# Mutating a nanobody against a THUMP domain

An arginine on a strand stands out in this site on the THUMP domain of a probable tRNA sulfurtransferase from Saccharolobus islandicus. Other basic residues share its strand, which leads into a polar loop and then a helix. The binder was a nanobody. Every structure and every effect on binding described here was computed, and none was measured.

Target sequence: NKNIEELSKVFGIASFSPVMSIKSYNNNLEDIINKAKEVFAEIVKGKIFSVRAKRIGSHNFTSLDVQRKVGEALYPFSRGVNLENPEVEVFIEIRNDVAYFYYKI

Starting nanobody: QLQLVESGGGLVQPGGSLRLSCEASGFTVSSSDMYWYRQAPGKQRELVAFIGNNGNISYADSVKGRFTISRDNAKNTVYLQMNSLRPEDTAIYYCVTSQDRYDDEVHYWGKGTPVTVSS

Computed backbone of the complex, before any changes:
Amino acid sequence: NKNIEELSKVFGIASFSPVMSIKSYNNNLEDIINKAKEVFAEIVKGKIFSVRAKRIGSHNFTSLDVQRKVGEALYPFSRGVNLENPEVEVFIEIRNDVAYFYYKI
Amino acid sequence: QLQLVESGGGLVQPGGSLRLSCEASGFTVSSSDMYWYRQAPGKQRELVAFIGNNGNISYADSVKGRFTISRDNAKNTVYLQMNSLRPEDTAIYYCVTSQDRYDDEVHYWGKGTPVTVSS
């Protein structure tokens, strides 16, 4: 059960949103995608967005897989995707079995 | 300089077999995450097979039971044995690795080797 809910706290960069983290996930891409929908659906609603992922560790997916699949999952809630000039930048940082979810406007 | 060179693609009939090779230089295959991706015309790239730096292996559902990823550490080479090939397997196949740089991930891709499965 990867039931980590959001509890926001700003990490690192002052221009980023509060960060919601998941302490663990099932070490698979589908769980990351589902959690990203839970966190970001309302945030991207009606907005043009982008997804950027970073990955540290050994996984049977790359950060490119995360970016593509999360983008696909969030697209129906949004007004579209623009990688160079988004209204909302969605970030997913994966460190071993923990994923951090945050955004920047 | 990090390089990945794929070979072994070609034209094969349905039900046939091919073995793809990915020779790596500039890094050690046995200590790296290695991936096979494929891209069919007009479609997005999809992950096919993975062999991790710890030896863990996984496959896309569409190829499980038919494809086998392996490596030969002495030759610094990763293989993809493709059996029972179907027309749906037609694609350009890419060997991929990722490297951690600081707190980020950098991807390196080979040039790709085309595979065509048709009568």
């Amino acid at each position: 059960n990867k039931n980590i809910e959001e509890l926001s706290k700003v990490f690192g960069i002052a221009s980023f949103s509060p960060v919601m983290s998941i302490k663990s996930y099932n070490n698979n891409l589908e769980d990351i995608i589902n959690k990203a929908k839970e966190v970001f659906a309302e945030i991207v609603k009606g907005k043009i967005f982008s997804v950027r992922a970073k990955r540290i560790g050994s996984h049977n997916f790359t950060s490119l897989d995360v970016q593509r699949k999360v983008g696909e999952a969030l697209y129906p809630f949004s007004r579209g995707v623009n990688l160079e000039n988004p209204e909302v930048e969605v970030f997913i940082e994966i460190r071993n079995d923990v994923a951090y979810f945050y955004y920047k406007i | 300089q990090l390089q990945l060179v794929e070979s072994g693609g070609g034209l094969v009939q349905p039900g046939g077999s091919l073995r793809l090779s990915c020779e790596a230089s500039g890094f050690t295959v046995s200590s790296s995450d290695m991936y096979w991706y494929r891209q069919a015309p007009g479609k997005q790239r999809e992950l096919v097979a993975f062999i991790g730096n710890n030896g863990n292996i996984s496959y896309a559902d569409s190829v499980k039971g038919r494809f086998t990823i392996s490596r030969d550490n002495a030759k610094n080479t990763v293989y993809l044995q493709m059996n029972s090939l179907r027309p749906e397997d037609t694609a350009i196949y890419y060997c991929v690795t990722s490297q951690d740089r600081y707190d980020d991930e950098v991807h390196y891709w080979g040039k790709g080797t085309p595979v065509t499965v048709s009568s």

Numbering runs sequentially along each chain rather than by an antibody scheme, and residues belong to the nanobody unless marked as the target's. In the starting model, Y35, S98 and E105 met that arginine, target R55. CDR1 and CDR2 lay against the target loop, while framework residues Y37 and Q44 reached the helix. Each step mutated the best design so far, called the parent.

1. Seemingly, the Y35D/F50H variant's predicted affinity was far lower than the parent's. Y35 in CDR1 had hydrogen-bonded to target R55 and the backbone of target H59 and F61, while resting against target N60, F61 and T62. F50 in CDR2 had covered target H59 and N60. The variant could not be placed reliably, perhaps because smaller, more polar residues left the loop without its aromatic support. The starting design remained the parent.

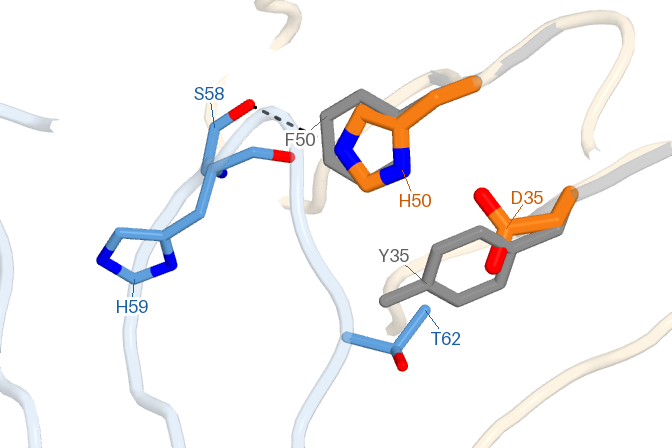
Y35D and F50H near target S58, H59 and T62, with the old binder laid onto the new pose, old side chains in gray, new ones in orange and target residues in blue. These views use one predicted model apiece and draw its polar contacts as dashes; the text follows the consensus of the predictions, so the two can differ.

2. For S98Q with D100Q, the predicted direction of binding was slightly upward. Both lay in CDR3. Q98 kept the serine's hydrogen bond to target R55, leaned against that arginine and bonded to the side chain and backbone of target S63. Position 100 only grazed the target before and after. Nearby, E105 traded its salt bridge with target R55 for a bond to that residue's backbone. The longer reach of Q98 may have helped, but neither mutation was tested alone. Both were carried forward.

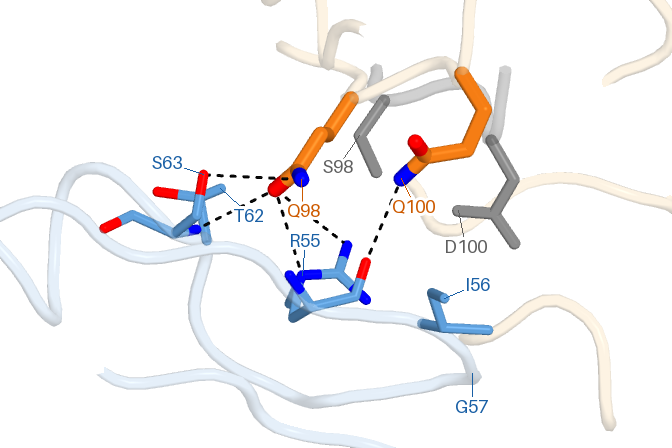
S98Q and D100Q with target R55, I56, G57, T62 and S63.

3. The F50L/D103E variant was predicted to be a far weaker binder than the parent. F50 had lain against target H59 and N60, whereas D103 in CDR3 merely brushed target K54. No dependable pose emerged, and the pair was dropped. A branched leucine may have been a poor substitute for a flat ring against the loop.

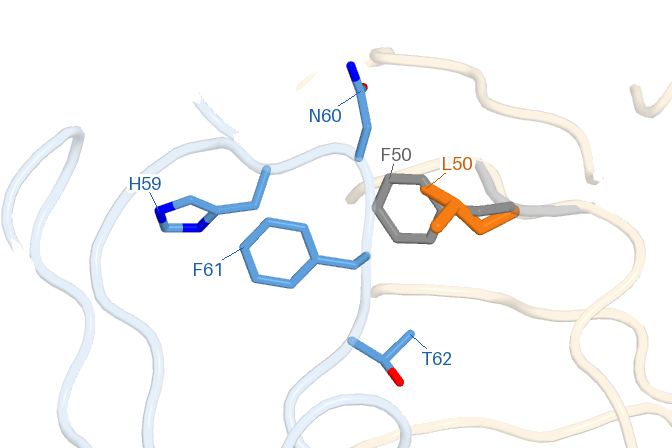
F50L near target H59, N60, F61 and T62, with the old binder laid onto the new pose.

4. For D33Q with N54E, the predicted outcome was a large loss of affinity. In the parent, D33 in CDR1 formed a salt bridge with target R55 and hydrogen-bonded to target S58 and the backbone of target H59. N54 in CDR2 scarcely reached target S58. The lost salt bridge or the new charge beside the loop could have been responsible, but without a trustworthy pose the cause stayed open. Neither mutation was kept.

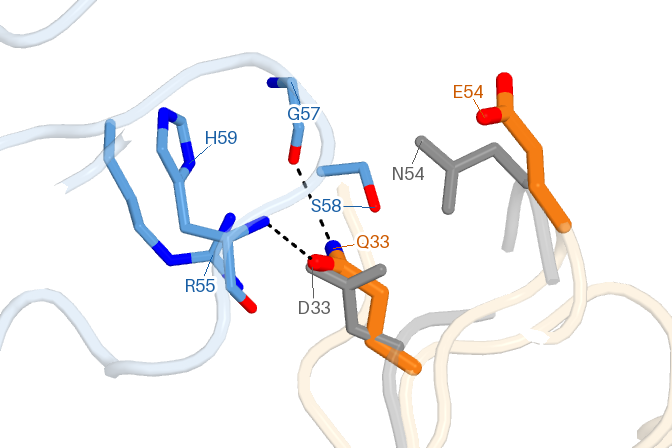
D33Q and N54E with target R55, G57, S58 and H59.

5. With Y35W and E105D, modelled affinity seemed about the same as the parent's. W35 still covered the loop and also touched target R55, but exchanged the tyrosine's hydrogen bonds for bonding to the backbone of target N60. D105 preserved the glutamate's contacts and settled against target S63. Elsewhere, D104 gained a salt bridge with target R52, and Q98 lost its bond to the side chain of target S63. Another large aromatic thus appeared tolerable at position 35, at least in this pairing. The parent was retained.

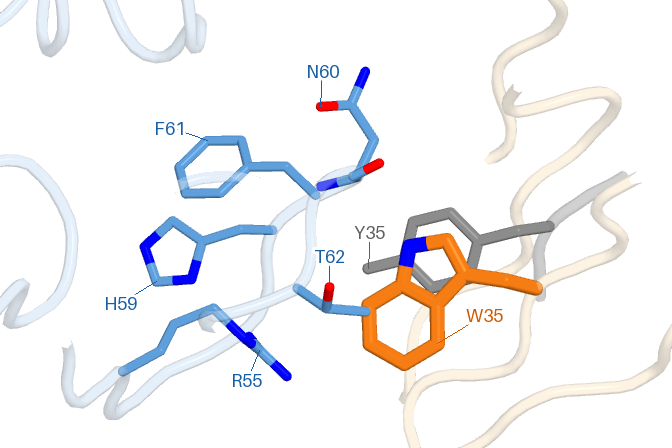
Y35W with target R55, H59, N60, F61 and T62.

6. N54E with H107Y sent predicted binding sharply downward. H107 in CDR3 had rested on target T62 and L64, where the loop enters the helix, and N54 had only skimmed target S58. The variant had no credible placement and was discarded. Tyrosine may have crowded the start of the helix, although the recurrence of N54E from step 4 also cast suspicion on that mutation.

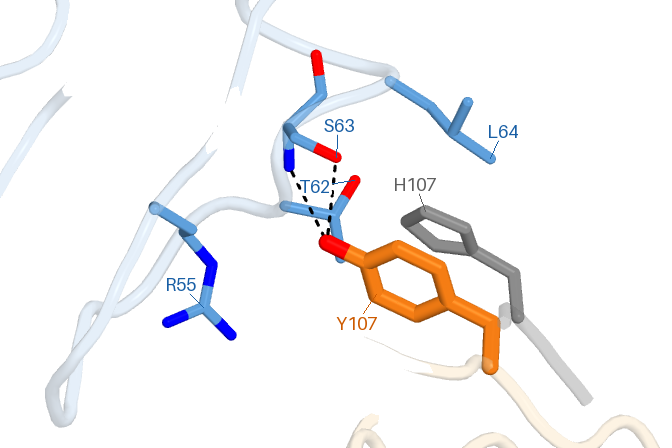
H107Y with target R55, T62, S63 and L64.

7. The Y35N/N53Q variant was computed to bind far more weakly than the parent. N53 in CDR2 had made only glancing contact with target G57 and S58, while Y35 had spanned much of the loop. The pose became uncertain, and the parent stood. As in step 1, a short polar residue probably could not supply both the tyrosine's broad surface and its reach to the target backbone.

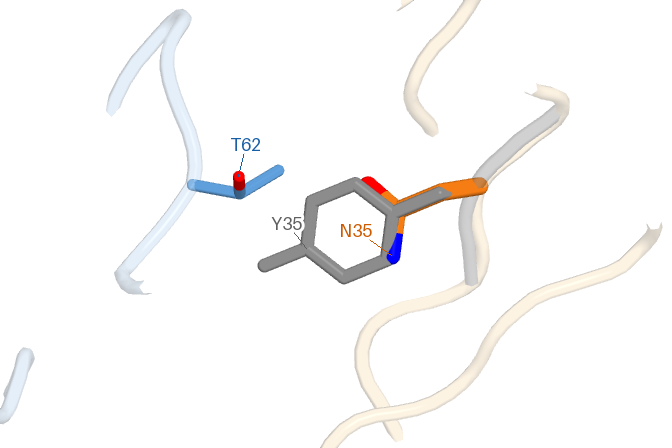
Y35N near target T62, with the old binder laid onto the new pose.

8. For Q98D with H107S, the predicted outcome was a gain of affinity. D98 turned the hydrogen bond with target R55 into a salt bridge, kept the bonds to target S63 and nestled against target T62 and S63. S107 gave up the histidine's contact with target T62 but stayed against target L64 and bonded to its backbone. N53 also gained a bond to the backbone of target G57, and D104 a salt bridge with target R52. A carboxylate complements arginine, and short oxygen-bearing side chains suit the exposed backbone at the start of a helix, so both mutations plausibly contributed. This variant became the parent.

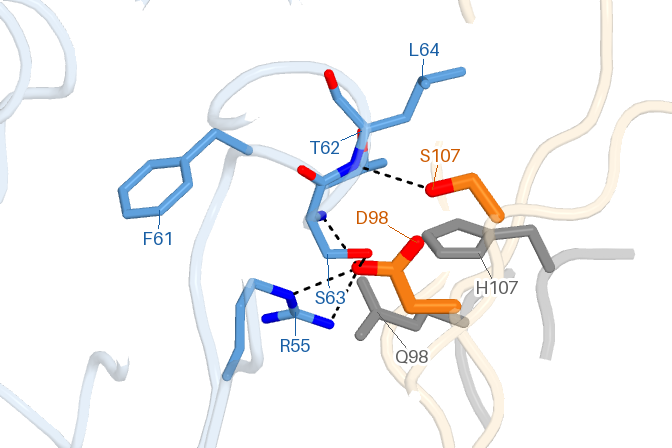
Q98D and H107S with target R55, F61, T62, S63 and L64.

9. The G52L/S107H variant's computed affinity appeared far lower than the parent's. G52 in CDR2 had sat just within reach of target S58, and S107 had bonded to the backbone of target L64. No convincing complex was obtained, and both mutations were rejected. Leucine may have found no room where glycine had been, or histidine, accommodated in earlier designs, may have fitted poorly alongside D98.

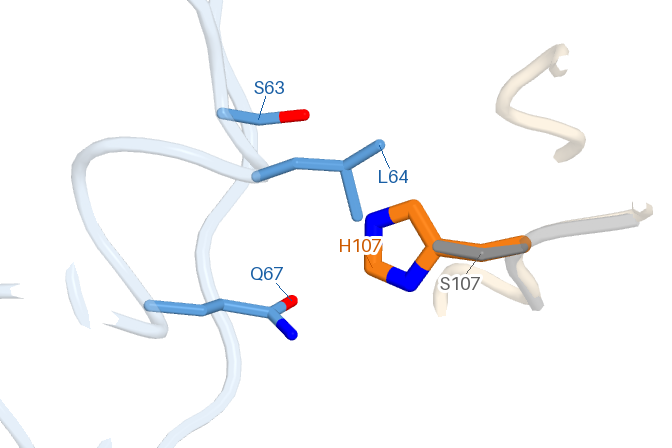
S107H near target S63, L64 and Q67, with the old binder laid onto the new pose.

10. For D33S with the nanobody's S58Q, the predicted direction was steeply downward. D33 had engaged target R55, S58 and H59, while the nanobody's own S58, in CDR2, had hydrogen-bonded to target N60. The variant lacked a reliable pose and was set aside. Serine may have been too short at the first position, or glutamine too long at the second.

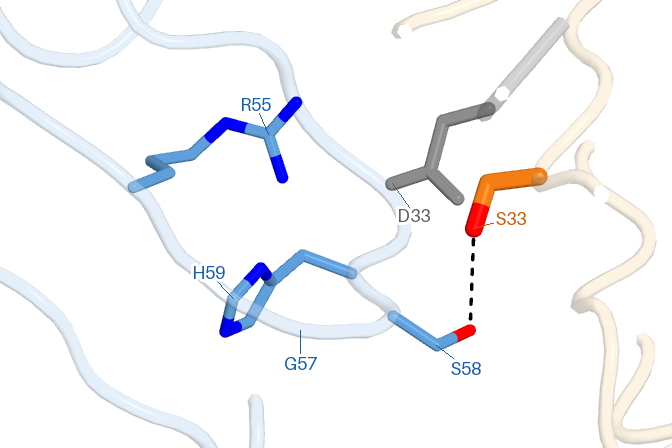
D33S with target R55, G57, S58 and H59.

11. The E105D/V106D variant was, by prediction, probably a weaker binder than the parent. In this parent, E105 lay along target K54, R55 and S63, with a salt bridge to target R55 and a bond to its backbone. D105 retained only the contact with target K54. V106 had brushed target S63, and D106 found no lasting partner. Q100 gained contacts with target R55, I56 and G57, but the parent was kept. Adding another acid to an already acidic CDR3 may have shifted that loop.

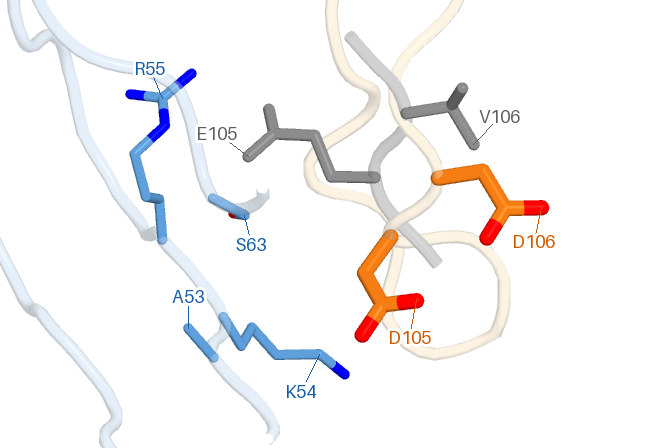
E105D and V106D with target A53, K54, R55 and S63.

12. For D33T with E105L, the predicted outcome was a loss of affinity. T33 held only the hydrogen bond to target S58. L105 lay against target R55 and I56 but made none of the glutamate's polar contacts. Both positions thereby lost their salt bridges with target R55, which a new one between D103 and target K54 apparently did not offset. The mutations were not retained.

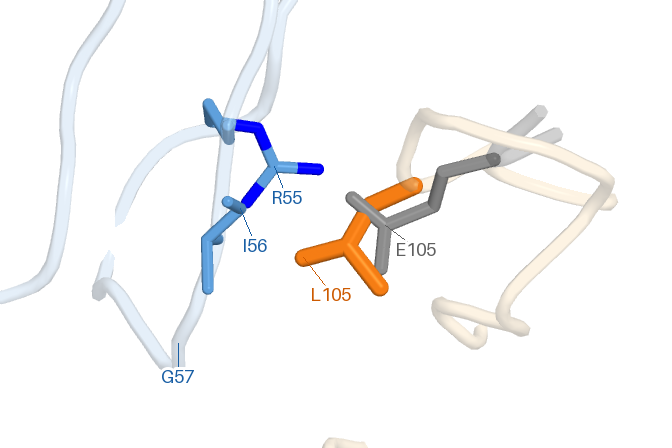
E105L near target R55, I56 and G57, with the old binder laid onto the new pose.

13. With D98S and S107H, which restored the starting residues at both positions, modelled affinity seemed lower than the parent's. S98 offered just a hydrogen bond to target R55, without the salt bridge or the bonds to target S63. H107 again rested on target T62 and L64 without bonding to the backbone. This supported the reading of step 8, though it again left the two positions unseparated. D98 and S107 stayed.

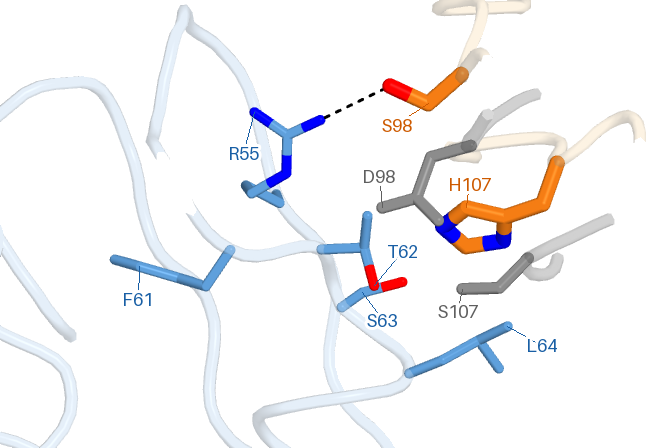
D98S and S107H with target R55, F61, T62, S63 and L64.

14. D33Q with N54I moved predicted binding far downward. D33 had held its salt bridge with target R55, and in this parent N54 hydrogen-bonded to target S58, which an isoleucine side chain cannot do. The variant could not be positioned with confidence and was dropped. As in step 4, positions 33 and 54 changed together, so either could have caused the loss.

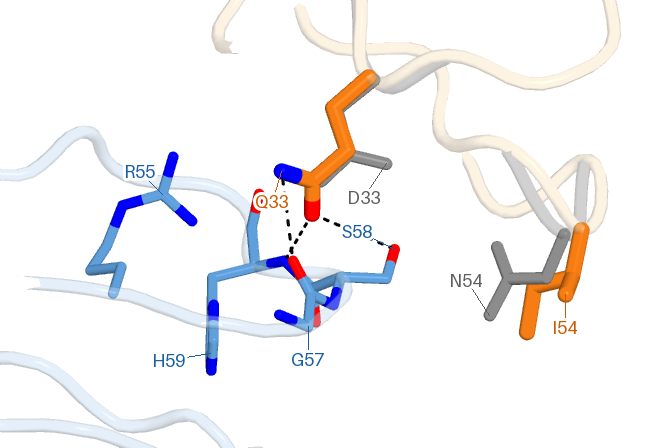
D33Q and N54I with target R55, G57, S58 and H59.

15. The F50N/D98R variant was expected to be a far weaker binder than the parent. It removed the ring that had covered target H59 and N60, and put a positive charge where D98 had paired with target R55. Lost packing and charge repulsion were both reasonable explanations, though no dependable structure showed either. The parent was unchanged.

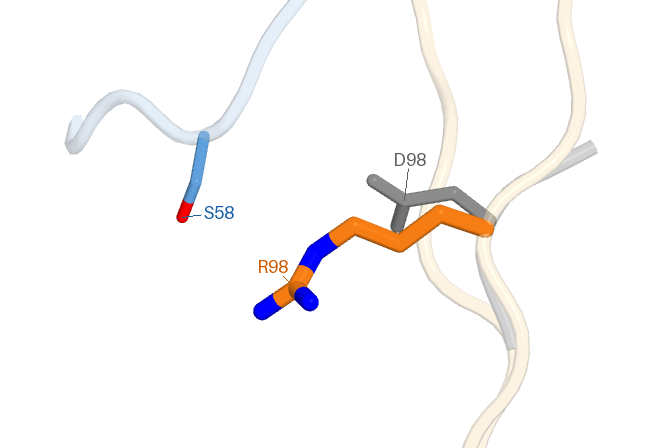
D98R with target S58, with the old binder laid onto the new pose.

16. For D33L with N53H, the predicted outcome was a large loss of affinity. Leucine could not reproduce the polar bonds of D33 to target R55, S58 and H59, and histidine altered the shape of a residue that had bonded to the backbone of target G57. Either mutation may have disturbed the fit along the loop. No settled pose was found, and the pair was discarded.

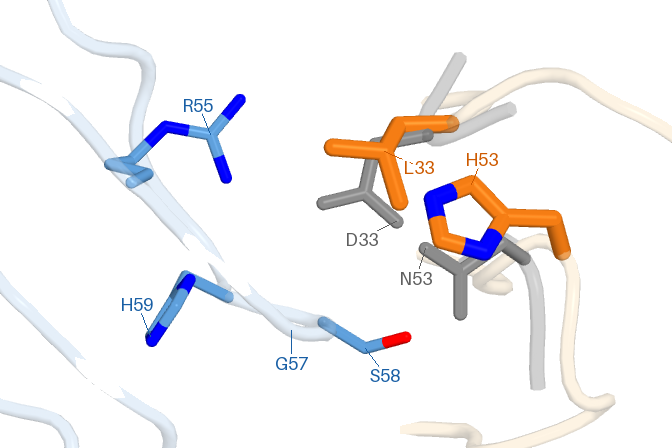
D33L and N53H with target R55, G57, S58 and H59.

17. Seemingly, the D33Q/E105D variant's predicted affinity was higher than the parent's. Q33 replaced the salt bridge to target R55 with a hydrogen bond, kept the bond to the backbone of target H59 and reached that of target G57. D105 moved its salt bridge from target R55 to target K54, held on to the backbone of target R55 and bonded to target S63. Q100 gained a bond to the backbone of target R55, and Q44 one to target K69. Spreading the acids across the basic strand may have served better than clustering them on one arginine. Both mutations had appeared in rejected pairs, so context mattered, and the position 54 mutations became the likelier culprits in steps 4 and 14. Both were carried forward.

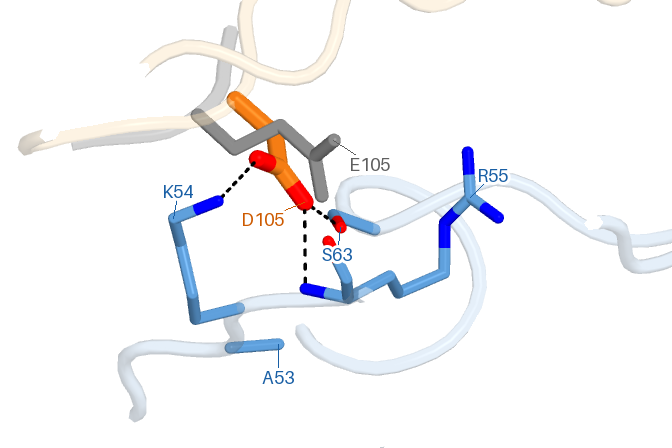
E105D with target A53, K54, R55 and S63.

The step 17 variant was the best design overall, differing from the start by D33Q, S98D, D100Q, E105D and H107S. It was predicted to bind far better than the starting nanobody, with moderate confidence in the modelled interface.

Final nanobody: QLQLVESGGGLVQPGGSLRLSCEASGFTVSSSQMYWYRQAPGKQRELVAFIGNNGNISYADSVKGRFTISRDNAKNTVYLQMNSLRPEDTAIYYCVTDQQRYDDDVSYWGKGTPVTVSS

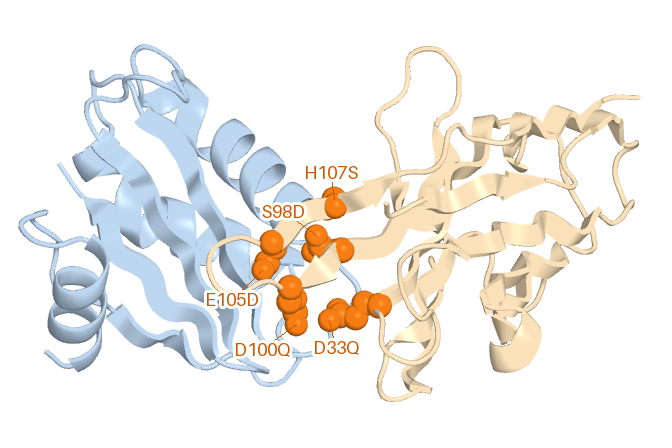
The whole final complex, with the target in pale blue, the nanobody in pale orange and the side chains that differ from the start as orange spheres.

Along the target's basic strand, the predictions favored short acids with separate partners: D98 for target R55, D105 for target K54 and D104 for target R52. At the start of the helix they favored a small serine at 107 against target L64, in combination with D98. Further along, Y37 and Q44 bonded to the helix, though neither was varied.

Over the target loop, the predictions favored large aromatics at 35 and 50, bordered by hydrogen-bonding residues: glutamine at 33 when paired with D105 (otherwise aspartate), asparagine at 54 and serine at the nanobody's position 58. They disfavored variants with small polar residues at 35, serine, threonine or leucine at 33, arginine at 98, leucine at 105, an extra acid at 106, or any tested replacement of F50, G52, N53 or N54. Because mutations always came in pairs, these preferences were inferences about combinations, and a mutation from a rejected pair could still be worth trying with a different partner.